# Antibody contacts on a Mesorhizobium RNA ligase family protein

A tryptophan on one of the target's helices was the landmark of this site, a patch of helices, strands and loops on an RNA ligase family protein from Mesorhizobium. The binder was an antibody Fv. All structures and binding effects here were computed, and only experiments could confirm them.

Target: MSKRAKVNGGRLEFIPPQIPTPVERLPEDEGWVHEANLDGYRTQLIINNGAVRLYSKNGRDWTTKYWPIALAVDLPCRTAILDGEVIVPGEQGAPDCPALEAAIWNEPSRLVFVAFDILHLDGRDLASLPLLQRKHALWQLIEPGLGKIQYSEHFQGSALAIFRTGGKMGLEGIISKRADSRYRSGPSETWLKAKYFEEADF

Starting Fv: VH: QVQLQQPGTELVNPGASLKMSCKTSGYTFTNYVMHWVKQTPGQGLEWIGAIIVYSGRTSYSQKFKGKATLTTDTSSSTAYMQLSSLTSEDSAVYYCARLQRRSFKYWGQGTSVTVSS VL: QIVLTQSPSSLAVSVGEKVTLSCKSSQSLFLAYALKNSLAWYQQKSGRSPKLLLHWASTRESGVPDRFTGSGSGTDFTLTISSVKAEDLAVYYCQQSFDNSITFGGGTKLEIK

Backbone model:
Amino acid sequence: MSKRAKVNGGRLEFIPPQIPTPVERLPEDEGWVHEANLDGYRTQLIINNGAVRLYSKNGRDWTTKYWPIALAVDLPCRTAILDGEVIVPGEQGAPDCPALEAAIWNEPSRLVFVAFDILHLDGRDLASLPLLQRKHALWQLIEPGLGKIQYSEHFQGSALAIFRTGGKMGLEGIISKRADSRYRSGPSETWLKAKYFEEADF
Amino acid sequence: QVQLQQPGTELVNPGASLKMSCKTSGYTFTNYVMHWVKQTPGQGLEWIGAIIVYSGRTSYSQKFKGKATLTTDTSSSTAYMQLSSLTSEDSAVYYCARLQRRSFKYWGQGTSVTVSS
Amino acid sequence: QIVLTQSPSSLAVSVGEKVTLSCKSSQSLFLAYALKNSLAWYQQKSGRSPKLLLHWASTRESGVPDRFTGSGSGTDFTLTISSVKAEDLAVYYCQQSFDNSITFGGGTKLEIK
């Protein structure tokens, strides 16, 4: 039996994630930024006065499965809600999803949390801010740049060039996001996902 | 403006310990990781280790474990490196440097350490 | 540990010549969540600290002349100086930060004839 957690004063609640909409072509107009589509498990990391919890996209508590990530959290904040992806880097640095399932069971020390958004910081609701302001706050929070908590870079410029680069490097796809958009749970027209087409579909 | 200030030279005896400083200004000291780099003519640039200022957590290159100890004093915005059991192989220039987006944009001017024979 | 091998170890060129410096990594430096290679280039003049020229393999730092360009990906990287000036006398280093460790190449000393 679950109880509604209090939002005020000491606990932070899981926020259902924003879901990108699949598209065949990424937008080329100037209002968009682009990120790698990481082939891992969507995860929300919540910091509450030293306590760290990690939730799946469905709000299930996976903290014990992700214990090396939880232990590695050492960030200059009292409270935060980070949105990201748990991955296992492959030998070339690209995410390796089959290895992720095995690592969760057998080698959780290989897990990395790659954050691409922040929804709450030290009592402030950031979800209502434009994406680029949220990503800037996130970057400032997690900039040492090394370890198990990593920042997902965003890129401006040609979506086609970024898409071609990602395809050559073996990525699953690219996510384009409206630079001025607010965070909103559920299916979204401000987050668009394009996947690479595989020859095996012949 | 970001500045990292180091003393210019240190002359020390073999077997002694040396604690050198890196005084910072122009940014929020606790928000960044401080790194240390050794430079010798024969071996070039070698990463020594890093300290996460807000927690004091350290990471060292395997070569420098037991040789270097990194600390900070947040009240003075100063990072420190102590070298123990000095030998002539420790004679080098030592830099503090701040990592940003995986590269060292800001460097101290370096402390030239000479271990007398 | 990721090893960076720079070549040549030294060279001498005349002002105005094009120079190409190589940095090879023992493993790929590509970061999927950055869509870029985690490699930086530094210039160090005698008696001074290193100066960052390029990060992400090819992104020029503010104030660095456009005659300096970086290229390459994966394991093979190049710093090109399109028309060398006398002030380019320096040692050039590459550096990786792909994982939790940081390593530098051995350096290339550029001399002006």

Numbering is sequential along each chain. Antibody residues carry HC (heavy chain) or LC (light chain), and residues without a prefix belong to the target.

In the starting model, HC CDR3 lay against that tryptophan, W139, and HC CDR2 met the D74–P76 loop. LC CDR1 covered a largely hydrophobic surface including L38, V114, F155 and L171. Each variant was built on the current lead, initially the starting Fv, and compared with it.

## LC CDR1 and the CDR3 loops

HC R102S with LC F30Y/F98I had a large negative predicted effect. In the lead, HC R102 hydrogen-bonded to Q150, LC F30 rested on M169, and LC F98 lay against G93. The variant could not be placed reliably on the target. Serine probably lacked the reach for Q150, but the three mutations could not be judged separately.

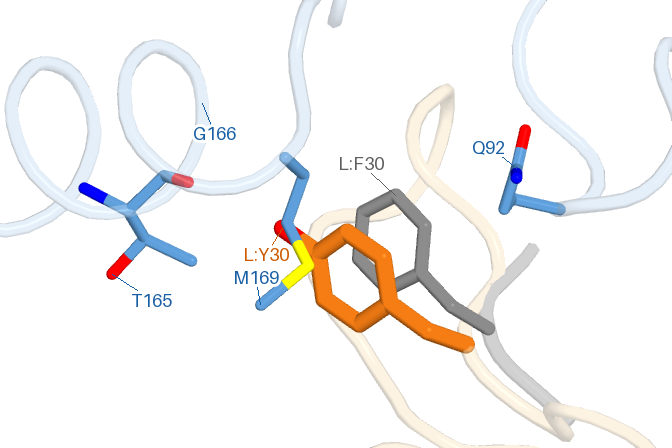
LC F30Y, overlaid on the earlier design's pose near Q92, T165, G166 and M169, with the old side chain gray, the new one orange and target residues blue. Throughout, dashed lines are the polar contacts of just the one model drawn; the discussion ignores those that don't recur across predictions.

For HC R101K with LC A32Y/N100S, the predicted effect was neutral, and the lead was kept. LC Y32 retained the alanine's contacts with A94 and P95 and added L38, I87, G93 and L171. HC K101 stayed on W139 but lost the arginine's salt bridge to E153 and backbone hydrogen bond to E143. LC S100 gave up a hydrogen bond to the G147 backbone and only grazed L146. Extra packing and lost polar contacts may have cancelled out.

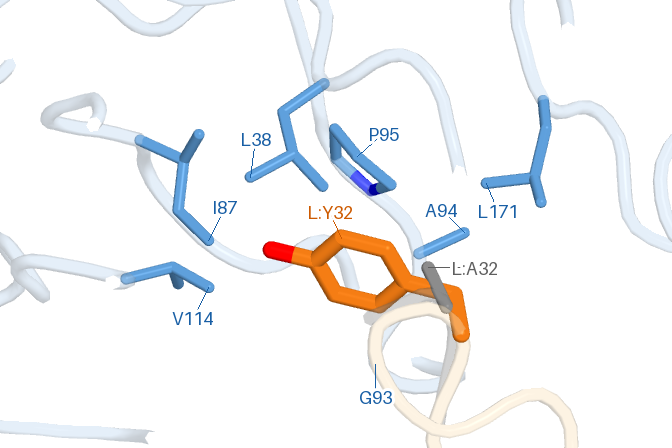
LC A32Y among L38, I87, G93, A94, P95 and L171.

The predicted effect of HC L99F with LC A32N/N100S was negative. HC L99 had only brushed E143, while LC A32 lay on A94 and P95 and LC N100 bonded to G147. No dependable binding mode emerged. A bulkier ring or a polar amide on a nonpolar surface could have been responsible, although neither was tested alone.

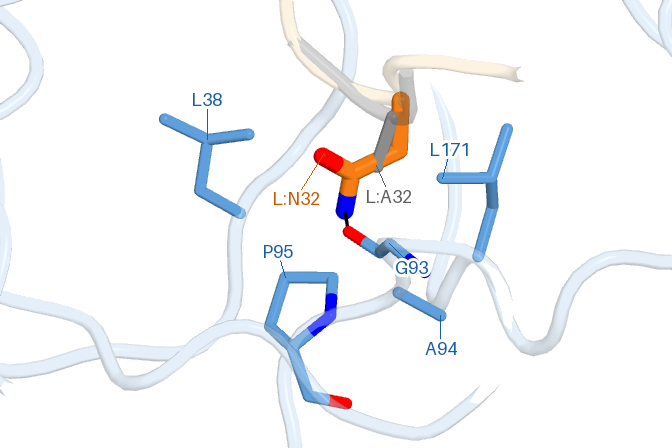
LC A32N beside L38, G93, A94, P95 and L171.

## The E153 and D74–P76 loops and the surface between them

LC A34P was strongly negative in the prediction. The alanine had sat against E153, next to a backbone hydrogen bond between LC Y33 and that same residue. Proline restricts the backbone and may have distorted this close approach, since the variant's placement became uncertain.

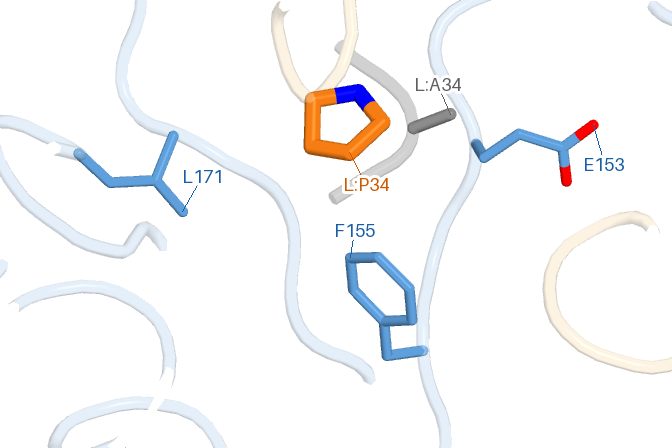
LC A34P near E153, F155 and L171.

HC Y54I also produced a large negative predicted effect. The tyrosine had covered L75 and P76, whereas the isoleucine variant gave no trustworthy complex. Aromatic rings stack well on proline, and a branched aliphatic side chain probably could not supply the same flat face.

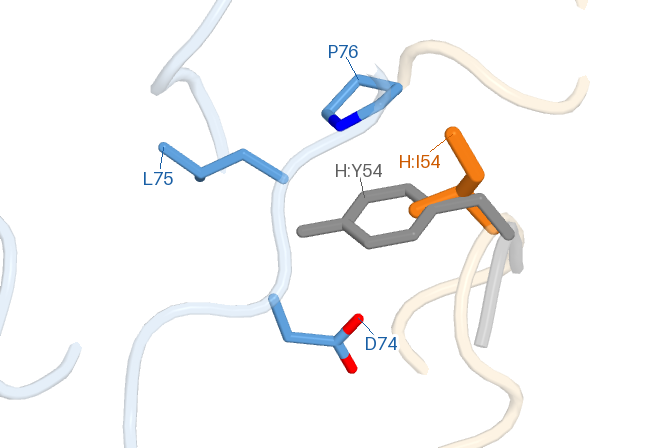
HC Y54I, overlaid on the earlier design's pose beside D74, L75 and P76.

With LC A34L, the predicted effect was sharply negative. The alanine's contact with E153 gave way to an unresolved binding mode. Together with the proline result, this suggested a tight spot that tolerated little more than a methyl group.

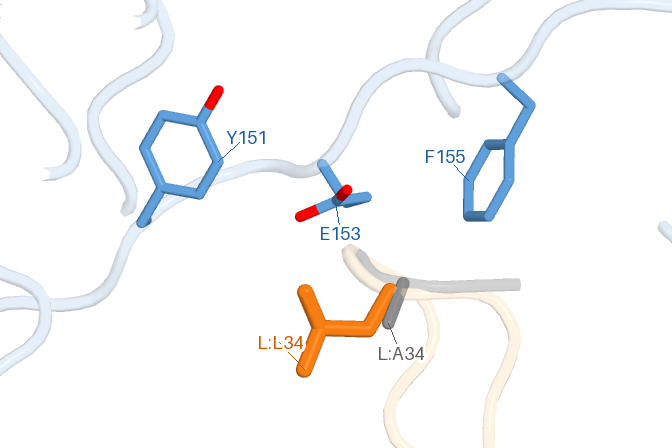
LC A34L beside Y151, E153 and F155.

LC S97H made essentially no predicted difference and was not carried forward. The serine had no consistent target contact, and histidine merely skimmed P144 and G145. Elsewhere, HC N31 met P76 and LC Y33 hydrogen-bonded to Q150, without a net benefit.

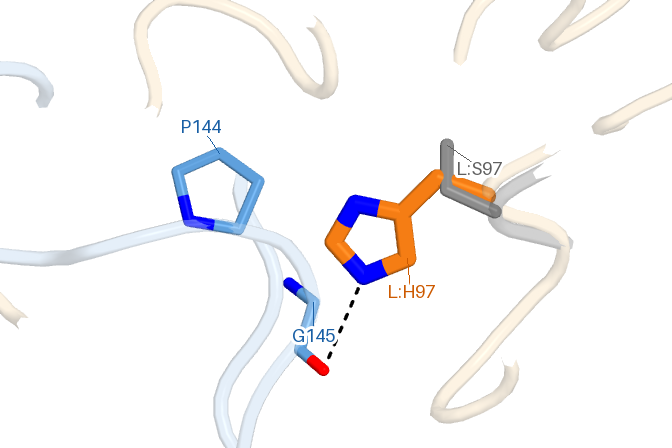
LC S97H next to P144 and G145.

For HC Y54E, the predicted effect was large and negative. The ring on L75 and P76 was gone, and the model again failed to settle on a pose. Glutamate may also have been repelled by D74, but loss of the aromatic face was the explanation that fitted both replacements.

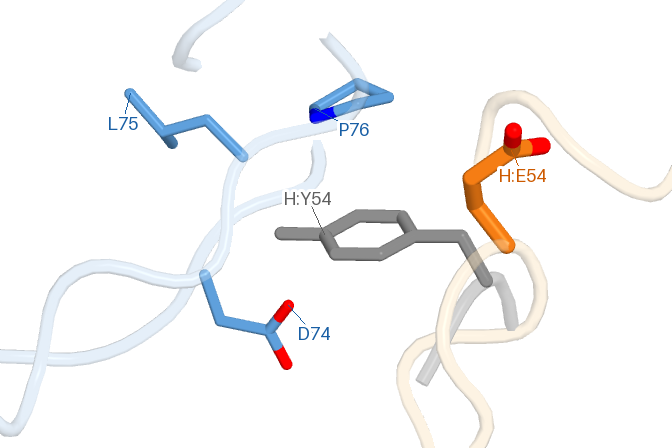
HC Y54E near D74, L75 and P76.

## Around Q150 and the L146–G147 loop

LC Y33W had a positive predicted effect and became the current lead. Tryptophan preserved the tyrosine's packing on L38, V114 and Q150 and its backbone hydrogen bond with E153. It also reached I87 and P89 and hydrogen-bonded to Q150. The larger indole appeared to fill this hydrophobic hollow more fully while offering a polar group to the glutamine. Elsewhere, HC I52 gained contact with D74, HC R102 met L146, and HC R57 bonded to the L71 backbone.

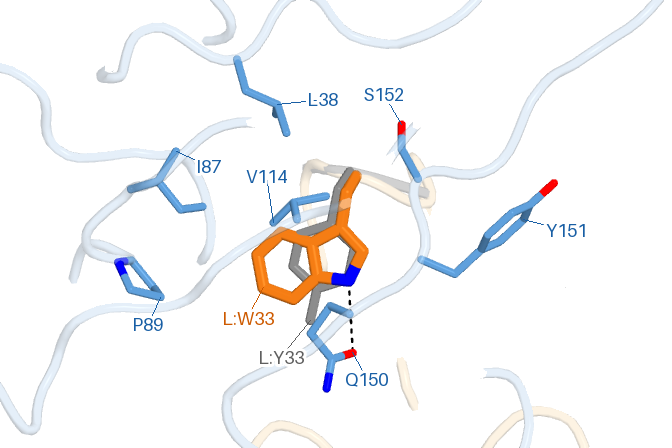
LC Y33W among L38, I87, P89, V114 and Q150.

LC N100E brought a large positive predicted effect and joined LC Y33W in the lead. The asparagine had touched G147 and hydrogen-bonded to its backbone. Glutamate lost that bond but lay along both L146 and G147, and LC S97 also came against L146. The longer side chain may have seated LC CDR3 better. Its charge might have suited nearby K148, although no salt bridge was seen.

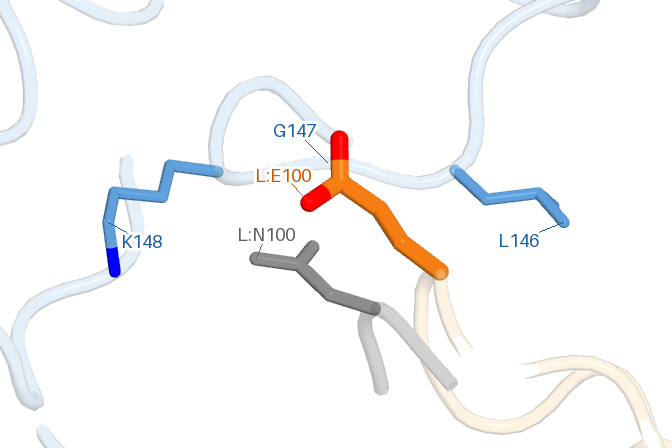
LC N100E beside L146, G147 and K148.

The predicted effect of LC L31T was strongly negative. Both leucine and threonine only grazed G93, so direct contacts did not explain the drop. HC R102 did lose its packing on L146, hinting that the leucine supported the arrangement of neighbouring loops.

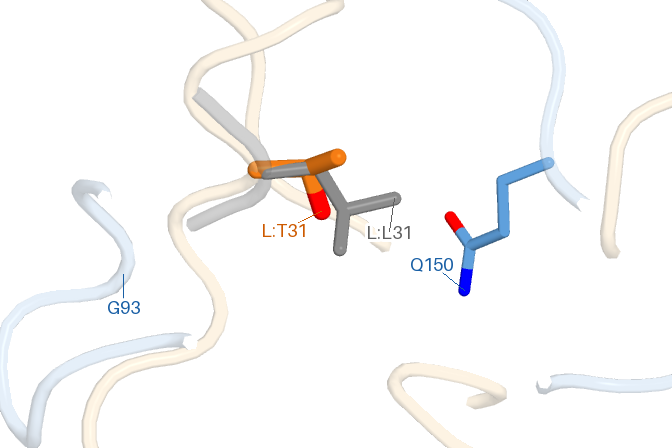
LC L31T near G93 and Q150.

HC N31F came out neutral in the prediction, leaving the lead unchanged. Asparagine had lightly touched P76 and P144. Phenylalanine made firmer contact with P76, but LC L35 lost L171, so the local gain may have been offset across the interface.

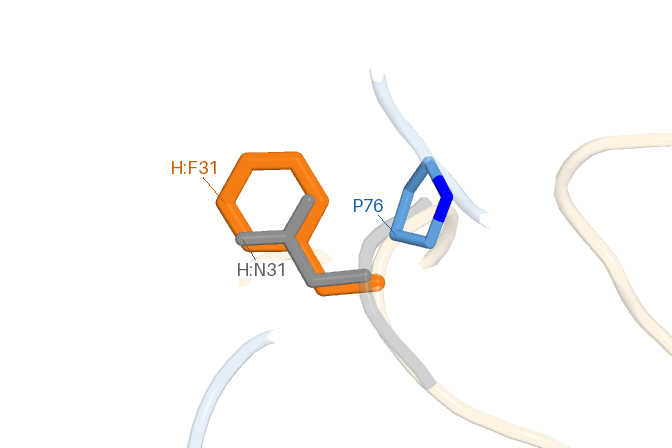
HC N31F next to P76.

LC D99Y gave a negative predicted effect. The aspartate had only brushed L146, whereas tyrosine packed against V112 and formed a backbone hydrogen bond with G147. However, HC R102 and LC S97 both lost L146, and HC Y32 lost P144. The new contacts seemed to come at the expense of the existing fit along this loop.

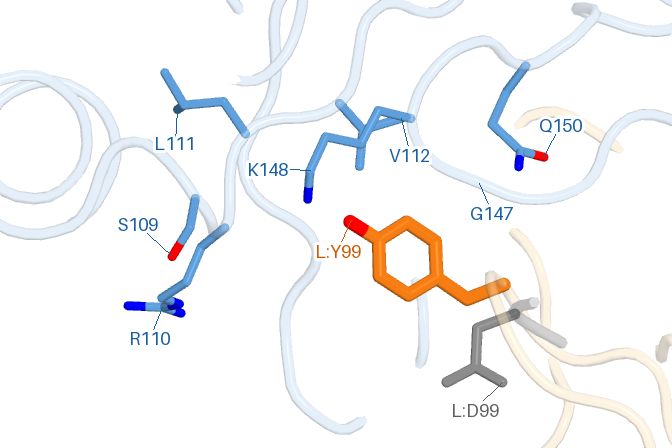
LC D99Y near V112, G147, K148 and Q150.

## The L38–L171 patch and D74

For HC Q100E with LC A32I/F98Y, the predicted effect was positive, and all three mutations entered the lead. LC A32 had lain on A94 and P95 with a backbone hydrogen bond to G93. Isoleucine instead packed on L38 and L171, a natural match for an aliphatic side chain. LC L35 gained A36, while LC S28 left Q92 and LC F30 left G93. HC E100 only skimmed E143, as the glutamine had, and LC Y98 grazed P89 where phenylalanine had no stable contact. The shift toward the leucines was a plausible cause, but no variant isolated it.

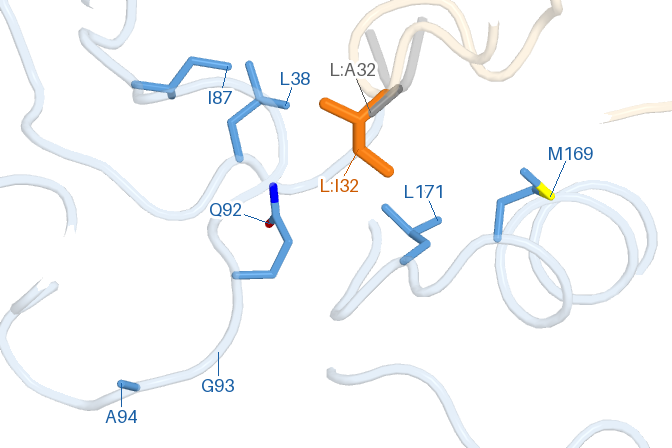
LC A32I among L38, G93, A94, M169 and L171.

HC S55T had a negative predicted effect and was dropped. Serine had hydrogen-bonded to D74, while threonine only rested against it. The added methyl probably kept the hydroxyl from pointing at the carboxylate.

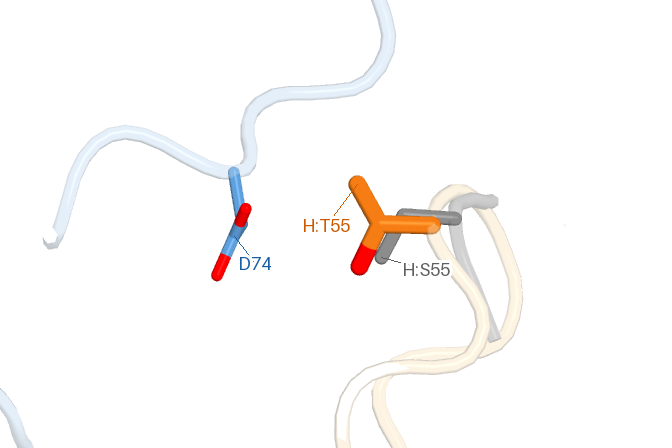
HC S55T beside D74.

## What the target wants from a binder

The best design carried HC Q100E and LC A32I/Y33W/F98Y/N100E. Its interface was confidently modelled, and its predicted binding was far better than that of the starting Fv.

Final Fv: VH: QVQLQQPGTELVNPGASLKMSCKTSGYTFTNYVMHWVKQTPGQGLEWIGAIIVYSGRTSYSQKFKGKATLTTDTSSSTAYMQLSSLTSEDSAVYYCARLERRSFKYWGQGTSVTVSS VL: QIVLTQSPSSLAVSVGEKVTLSCKSSQSLFLIWALKNSLAWYQQKSGRSPKLLLHWASTRESGVPDRFTGSGSGTDFTLTISSVKAEDLAVYYCQQSYDESITFGGGTKLEIK

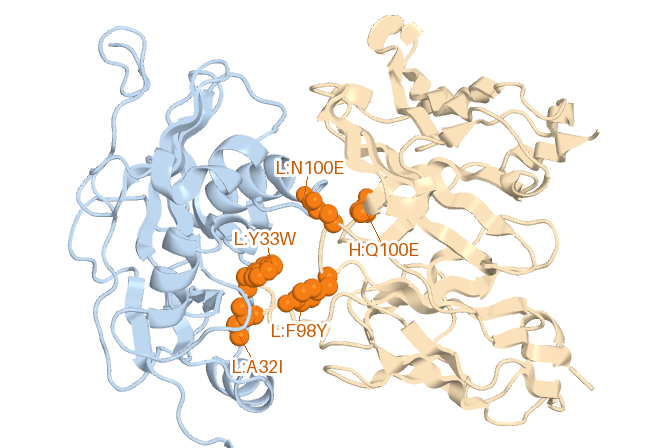
The final complex, with the target pale blue, the binder pale orange and side chains that differ from the start shown as orange spheres.

The predictions favored a hydrophobic LC CDR1, with tryptophan at LC 33 between L38, I87, P89, V114 and Q150, a small alanine at LC 34 against E153, and leucine retained at LC 31. Isoleucine at LC 32 suited L38 and L171, though it was supported only in combination.

Along L146 and G147, they favored glutamate at LC 100. The arginines at HC 101 and HC 102 remained on W139 and on L146 and Q150, respectively, but neither was tested alone. At the D74–P76 loop, the models preferred tyrosine at HC 54 and serine's hydrogen bond at HC 55.

The predictions argued against enlarging or stiffening LC 34, removing the ring at HC 54, placing threonine at LC 31 or HC 55, and adding bulk at LC 99 that displaced other contacts with L146.